User: How does a nanobody grip a site where greasy side chains and positive charges share the same β-strands? The target is UPF0250 protein Q7C_1169.

Target sequence: MTTPEQPDTLLEFPCQYPVKVMGESHADFSDLVVKIIRRHADDVSDNAVRTRQSSGGKYSSVTVTITATSKAQLDAIYQDLTAEPRVKYAL

Starting nanobody: QVQLQESGGGLVQAGGSLRLSCAASGYTSAIEITGWYRQAPGKEREFVAAILSSGGTVYADSVKGRFTISRDNAKNTVYLQMNSLKPEDTAVYYCAADVRVGSAITEYWGQGTQVTVSS

Predicted starting complex, target first:
Amino acid sequence: MTTPEQPDTLLEFPCQYPVKVMGESHADFSDLVVKIIRRHADDVSDNAVRTRQSSGGKYSSVTVTITATSKAQLDAIYQDLTAEPRVKYAL
Amino acid sequence: QVQLQESGGGLVQAGGSLRLSCAASGYTSAIEITGWYRQAPGKEREFVAAILSSGGTVYADSVKGRFTISRDNAKNTVYLQMNSLKPEDTAVYYCAADVRVGSAITEYWGQGTQVTVSS
């Protein structure tokens, strides 16, 4: 699993939490990332999504800022993201 | 708040090896991922390898089996061991780190180190 280490005591919920995901640069990668995150975070607007291409065009970085409501919610998001074969890592 | 300094670049013949170093200073405890990127002349910067604070490693397909990323926490230094080098590995290699502080992720970049692989 390639998720970052986080101490539980540093987060006060609810909070604005950026989830950064890197993976293969296909046209629908940001849609895929948003779909996965929406399984656990209902209130993800289009304005919450930022996409950055890795140089060379092979990889993309997508950042989705959510209103995180619990550690369990974040854990579920990262479990689903890291289970996706097209995701290289999530932070 | 985080400074990154690359070293270890140089000229090497094809088939040779180099080890790059990325020394971090400042607020290094908040680094979540440190990675290597490269930019060849006339091309866009591309991902090479990364190591997460958890110790997990990620590699671009073009370098798997030839490059190894590692970390020495006592020295706040990330290494890229580059073996079986090819002329197409010629590039400026940049170290980058993502730092999370509260609700923000900030990217920090080094100045780059030149790697030239001659045939």

Reply: It has to cover nonpolar surface while accommodating the charges. In the starting design, binder Asp98 and Glu107 pair with target Lys20, and Glu107 also with Arg52. Binder Ile33 lies against target Tyr89 and Leu91, and binder Phe47 against Met22 and Tyr59. Numbering runs sequentially along each chain, with no antibody scheme. Every structure and change in binding here is predicted, not measured.

User: With that design as the baseline, what do the binder mutations Val58Trp, Ala104Trp and Glu107Tyr do?

Reply: They are expected to hurt greatly, and no reliable complex emerges. Val58 in CDR2 normally rests on target Lys88, while Ala104 in CDR3 grazes target Pro18. Tryptophans may crowd these spots, and tyrosine cannot replace Glu107's salt bridges, but the effects are inseparable.

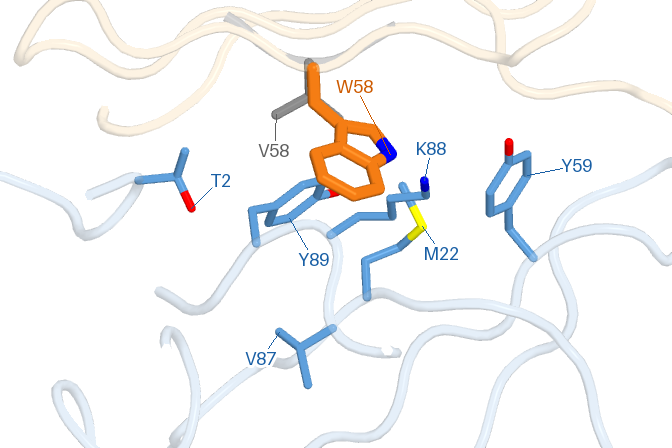
Val58Trp laid onto the baseline pose near target Lys88 and Tyr89, with the old side chain gray, the new orange and target residues blue. Throughout, dashed lines are the polar contacts of just the one model drawn; the text follows the consensus of the predictions, so the two can differ.

User: What about Asp98Glu?

Reply: This candidate is a far poorer predicted binder, with no convincing placement. Asp98 in CDR3 pairs with target Lys20 while touching Leu91. Glutamate keeps the charge, so its extra length is probably the difficulty.

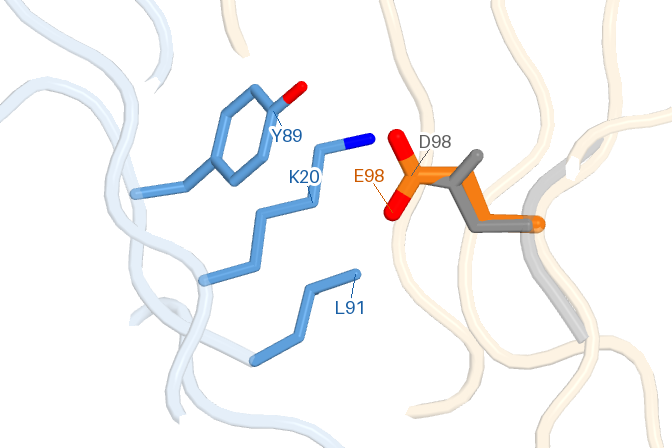
Asp98Glu laid onto the baseline pose beside target Lys20, Tyr89 and Leu91.

User: And Arg100Ile with Glu107Asp?

Reply: The pair is expected to reduce affinity sharply, leaving the pose uncertain. Arg100 lies against target Tyr17 and hydrogen-bonds to the backbone of Pro18 and Leu91, bonds an isoleucine side chain cannot make. The shorter Asp107 may also struggle to reach target Lys20 and Arg52.

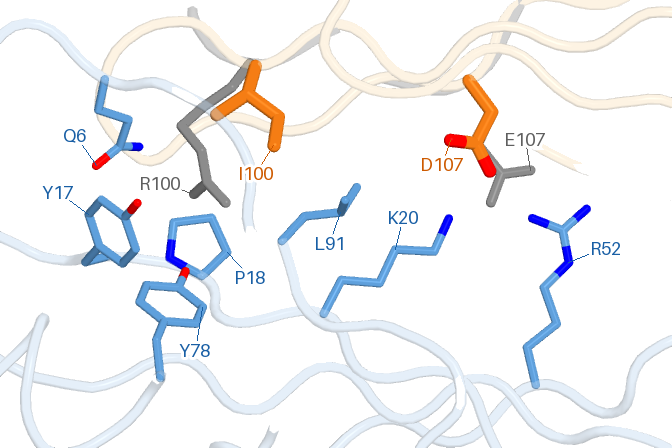
Arg100Ile and Glu107Asp laid onto the baseline pose near target Tyr17, Pro18, Lys20 and Arg52.

User: What happens with Ile33Ala in CDR1?

Reply: It is expected to help, and becomes the baseline. Alanine keeps the contact with target Leu91 but gives up Tyr89, which binder Leu52 now meets, and Asp98 gains packing against target Lys20. Removing isoleucine's branched bulk may let these neighbors settle.

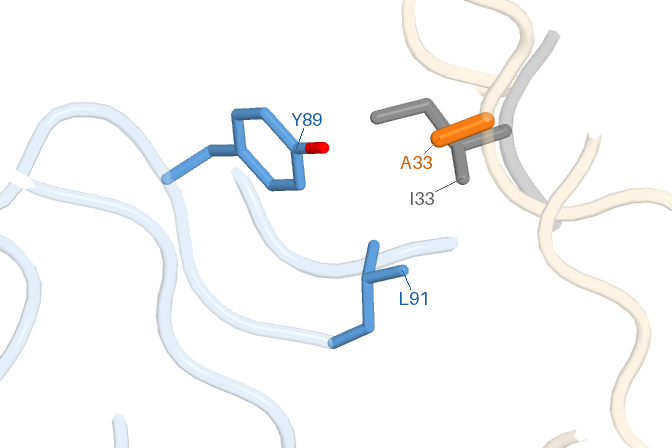
Ile33Ala beside target Tyr89 and Leu91.

User: How about Ala33Leu, Val101Ile and Ser103Pro?

Reply: This is a better predicted binder, and all three carry forward. Leu33 reaches both target Tyr89 and Leu91. In CDR3, Ser103 only skims target Gln16 and Pro18, whereas proline's nonpolar ring sits against Leu11 and Tyr17. Position 101 makes no lasting contact either way.

The pose shifts: Arg100 gains a hydrogen bond to target Tyr17 and Ile105 reaches Leu91, while binder Glu32 and Val58 lose packing on Leu91 and Tyr89, respectively. No single mutation can take the credit.

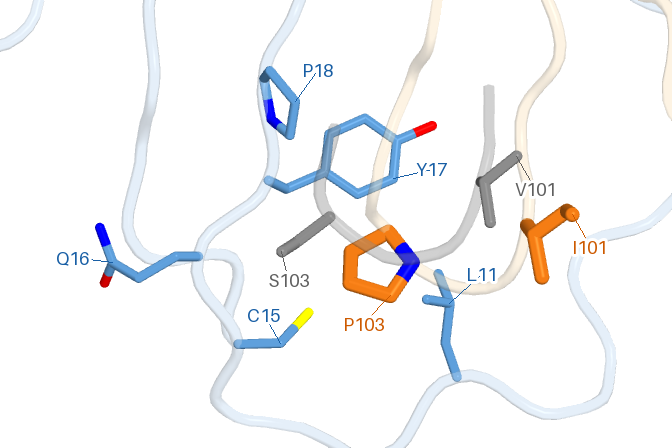
Ser103Pro and Val101Ile with target Leu11, Tyr17 and Pro18.

User: What does Tyr59Leu do in the binder's CDR2?

Reply: Predicted binding is about the same, so the baseline stays. Either side chain only brushes the target's own Tyr59, which suggests little depends on it.

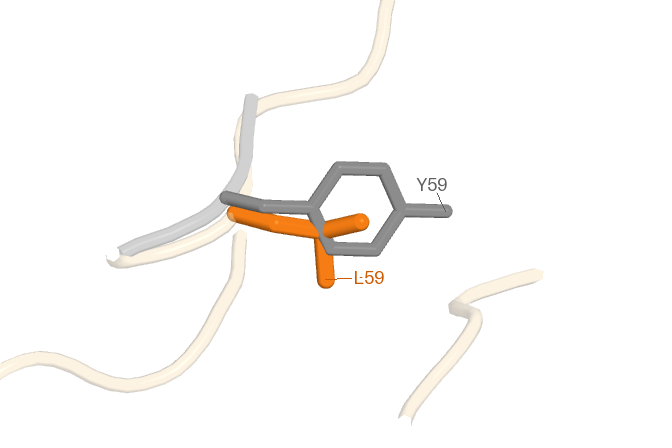
Tyr59Leu, with no target residue close enough to draw.

User: And Glu32Gln, Ser54Asn and Gly56Ser together?

Reply: They are expected to hurt badly, and yield no dependable pose. Ser54 in CDR2 normally hydrogen-bonds to the backbone of target Thr3 and touches Glu5, an arrangement asparagine might disturb. Glu32 in CDR1 only grazes target Pro4 and Leu91, and binder Gly56 has no steady partner.

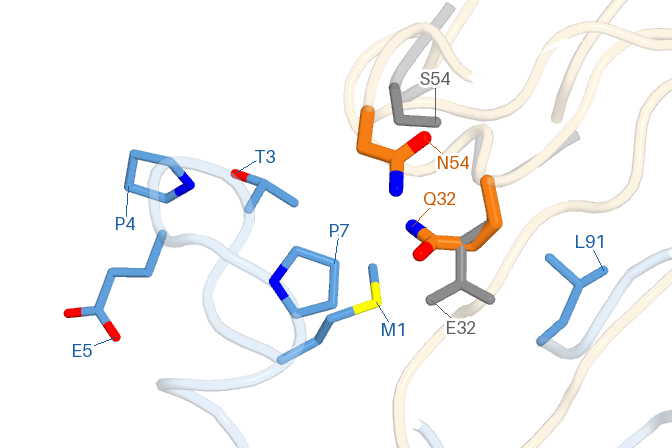
Glu32Gln and Ser54Asn near target Thr3, Pro4, Glu5 and Leu91.

User: What about Glu32Gln alone?

Reply: It too is a far poorer predicted binder with no reliable pose, so it could account for the previous result. Glu32's faint contacts do not explain this. Since glutamine is similar in size, the negative charge may matter.

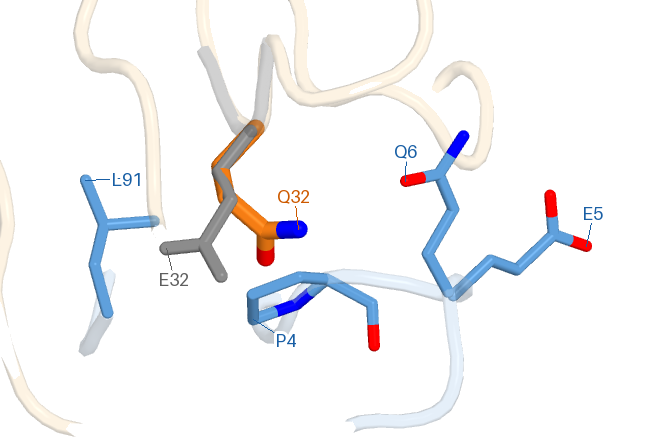
Glu32Gln laid onto the baseline pose near target Pro4 and Leu91.

User: How do Leu33Thr, Tyr59Ser and Pro103Tyr fare?

Reply: They are expected to reduce affinity greatly. Tyr103 meets target Cys15 in place of proline's Leu11 and Tyr17. Thr33 still touches target Tyr89 and Leu91, though with a smaller, more polar side chain, and binder position 59 loses its faint contact. Poorer nonpolar packing is a plausible cause.

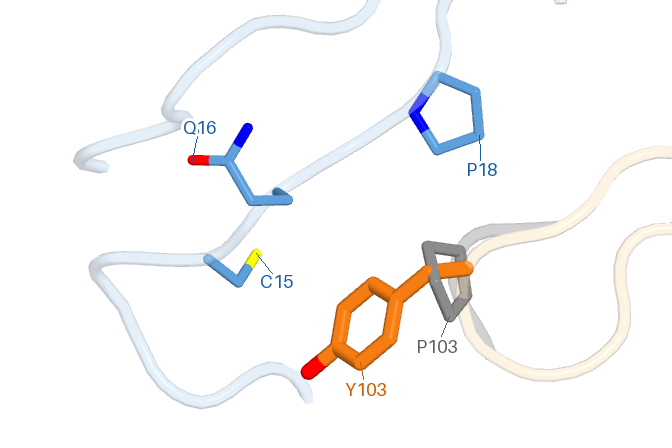
Pro103Tyr near target Cys15, Gln16 and Pro18, with the old binder laid onto the new pose.

User: What about Ser29Leu with Arg100Leu?

Reply: This candidate is a much poorer predicted binder, and it docks differently. Neither leucine holds a steady contact. Ser29 merely brushes target Gln6 in the baseline, so losing Arg100's hydrogen bonds and packing seems the likelier cause.

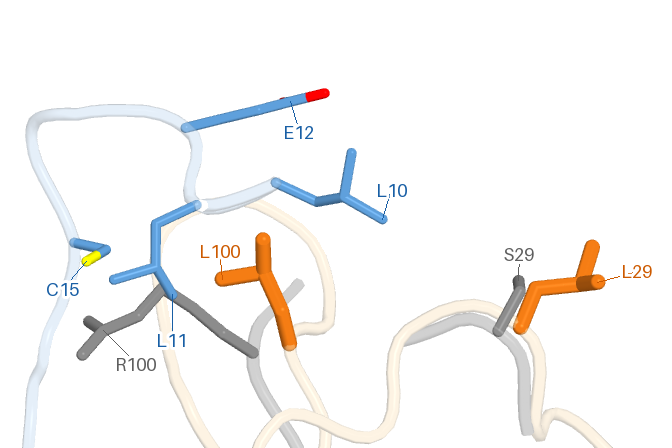
Arg100Leu and Ser29Leu with target Leu10, Leu11, Glu12 and Cys15, the old binder laid onto the new pose.

User: And Tyr59Met with Ile105Leu?

Reply: These are expected to enhance affinity, and both join the baseline. In CDR3, Leu105 trades isoleucine's contacts with target Pro18 and Leu91 for Lys20, while Met59 has no steady partner. Leucine may suit the hydrocarbon stem of that lysine, although neither mutation is tested alone.

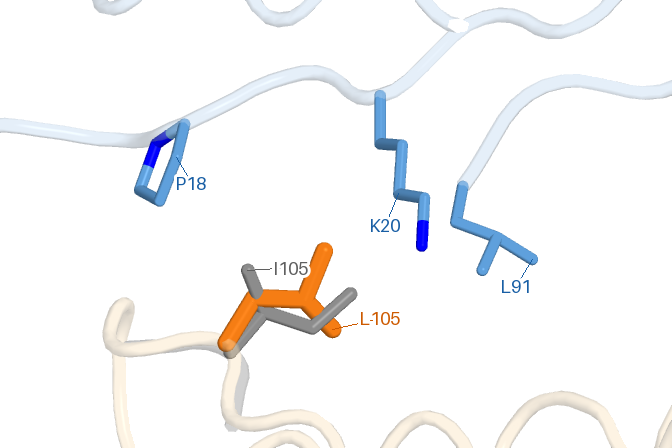
Ile105Leu beside target Pro18, Lys20 and Leu91.

User: What do Tyr27Ser and Leu33Met do?

Reply: They are expected to make little difference, and are not kept. Position 27 in CDR1 has no stable contact either way. Flexible, nonpolar methionine covers target Tyr89 and Leu91 much as leucine does.

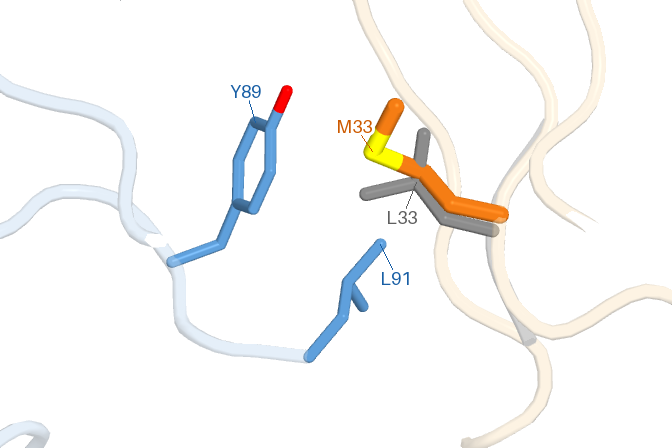
Leu33Met beside target Tyr89 and Leu91.

User: How about Gly102Leu?

Reply: It is expected to hurt severely, with no trustworthy pose. Gly102 only skims target Leu11. CDR3 may need glycine's backbone freedom here, or may lack room for a side chain.

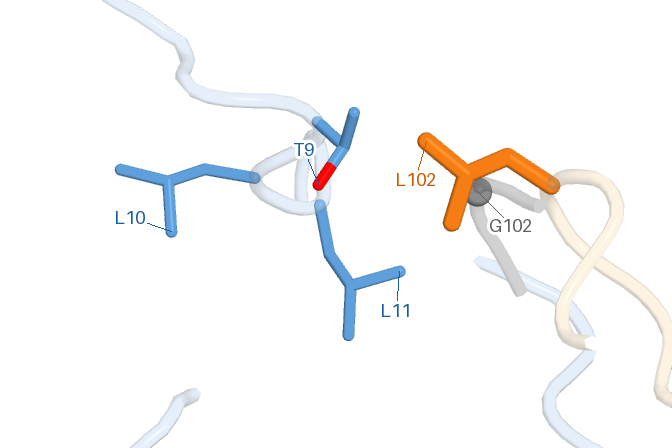
Gly102Leu laid onto the baseline pose near target Thr9, Leu10 and Leu11.

User: And Tyr27Leu with Leu33Ile?

Reply: That is a poorer predicted binder. Position 27 stays out of steady contact, Ile33 still meets target Tyr89 and Leu91, and binder Glu32 even gains packing on Leu91, so contacts alone give no explanation. Isoleucine's branch next to the backbone may fit awkwardly, consistent with Ile33Ala.

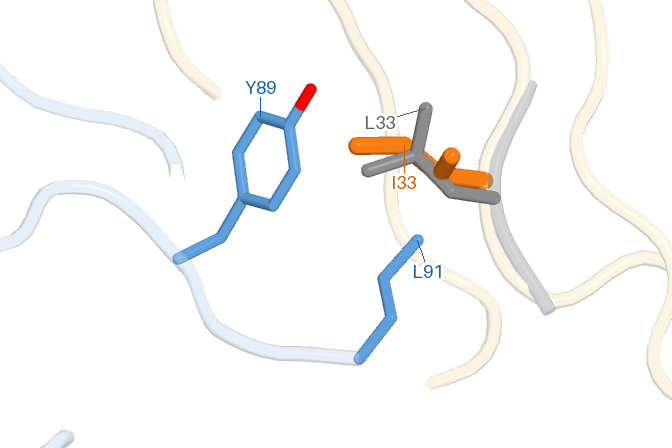
Leu33Ile beside target Tyr89 and Leu91.

User: What happens with Tyr27Phe, Asp98Ile and Gly102Pro?

Reply: Together they are expected to reduce affinity steeply. Ile98 still touches target Lys20 and Leu91, but the salt bridge is gone. Pro102 gains target Leu11 and Leu105 gains Pro18, while Pro103 loses Cys15 and Phe27 stays unengaged. The added packing apparently cannot offset the lost charge pair, a stiffer loop, or both.

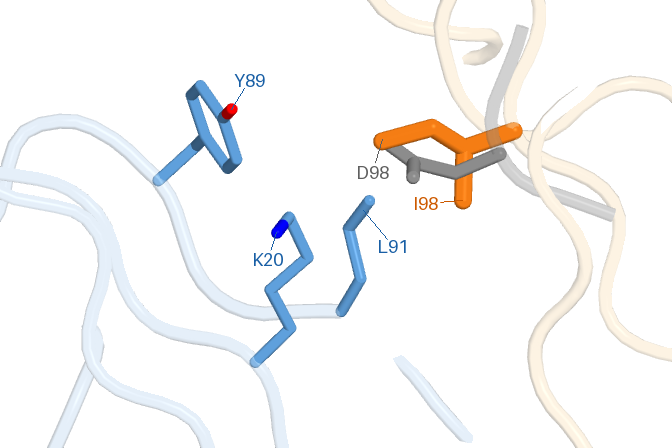
Asp98Ile beside target Lys20, Tyr89 and Leu91.

User: What about Ala104Asp?

Reply: Predicted affinity is essentially unchanged, and alanine stays. Neither residue engages the target steadily, which probably explains why a new charge is tolerated.

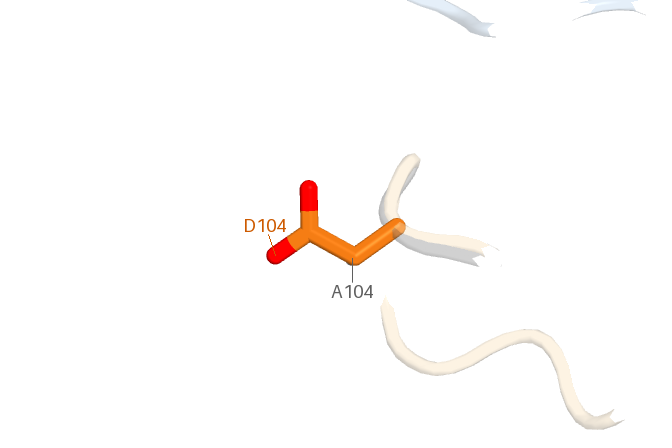
Ala104Asp, with no target residue close enough to draw.

User: How do Glu32Phe and Leu33Val fare?

Reply: They make a far poorer predicted binder. Phe32 rests on target Leu91, and Val33 retains Tyr89 and Leu91. Binder Met59 replaces Asp61 in a backbone hydrogen bond with target Tyr59, and Pro103 loses target Tyr17. Both the missing charge at 32 and valine's β-branching could contribute.

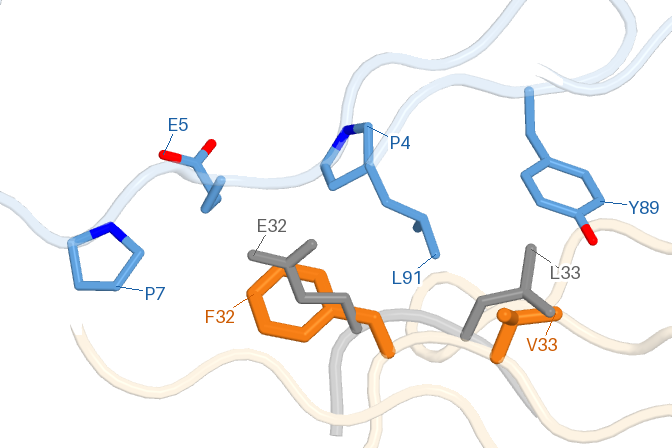
Leu33Val and Glu32Phe near target Pro4, Tyr89 and Leu91.

User: And Arg100Val?

Reply: It is expected to hurt greatly, and no credible complex forms. Valine is short and cannot reproduce arginine's hydrogen bonds to target Tyr17 and the backbone of Pro18 and Leu91. Here the loss traces to position 100 alone.

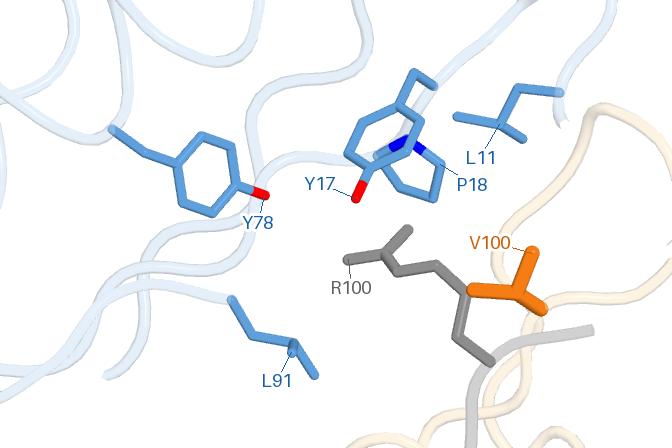
Arg100Val laid onto the baseline pose near target Tyr17, Pro18 and Leu91.

User: Which candidate ranks highest overall?

Reply: The one carrying Ile33Leu, Tyr59Met, Val101Ile, Ser103Pro and Ile105Leu, a far better predicted binder than the start.

Its sequence: QVQLQESGGGLVQAGGSLRLSCAASGYTSAIELTGWYRQAPGKEREFVAAILSSGGTVMADSVKGRFTISRDNAKNTVYLQMNSLKPEDTAVYYCAADVRIGPALTEYWGQGTQVTVSS

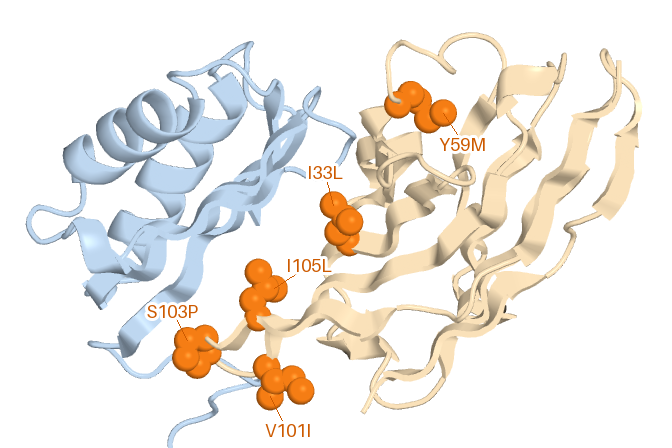
The whole final complex, with the target pale blue, the binder pale orange and side chains that differ from the start as orange spheres.

User: So what does this target want from a binder?

Reply: The predictions favor precise polar anchors in CDR3: arginine at 100 for target Tyr17 and the backbone of Pro18 and Leu91, and aspartate at 98 for Lys20. Glutamate at 107 bridges target Lys20 and Arg52 and looks worth keeping, though it is never changed alone.

Around these, they favor nonpolar packing: leucine or methionine at 33 against target Tyr89 and Leu91, proline at 103 against Leu11, Cys15 and Tyr17, and leucine at 105 along Lys20. These preferences come from combined mutations. Binder Phe47, Leu52 and Val58 extend the packing over target Met22, Tyr59, Tyr89 and Lys88, while binder positions 27, 59 and 104 appear more forgiving.

The predictions argue against replacing Arg100, lengthening or neutralizing Asp98, removing Glu32's charge, adding bulk at Gly102, or placing a β-branched residue at 33.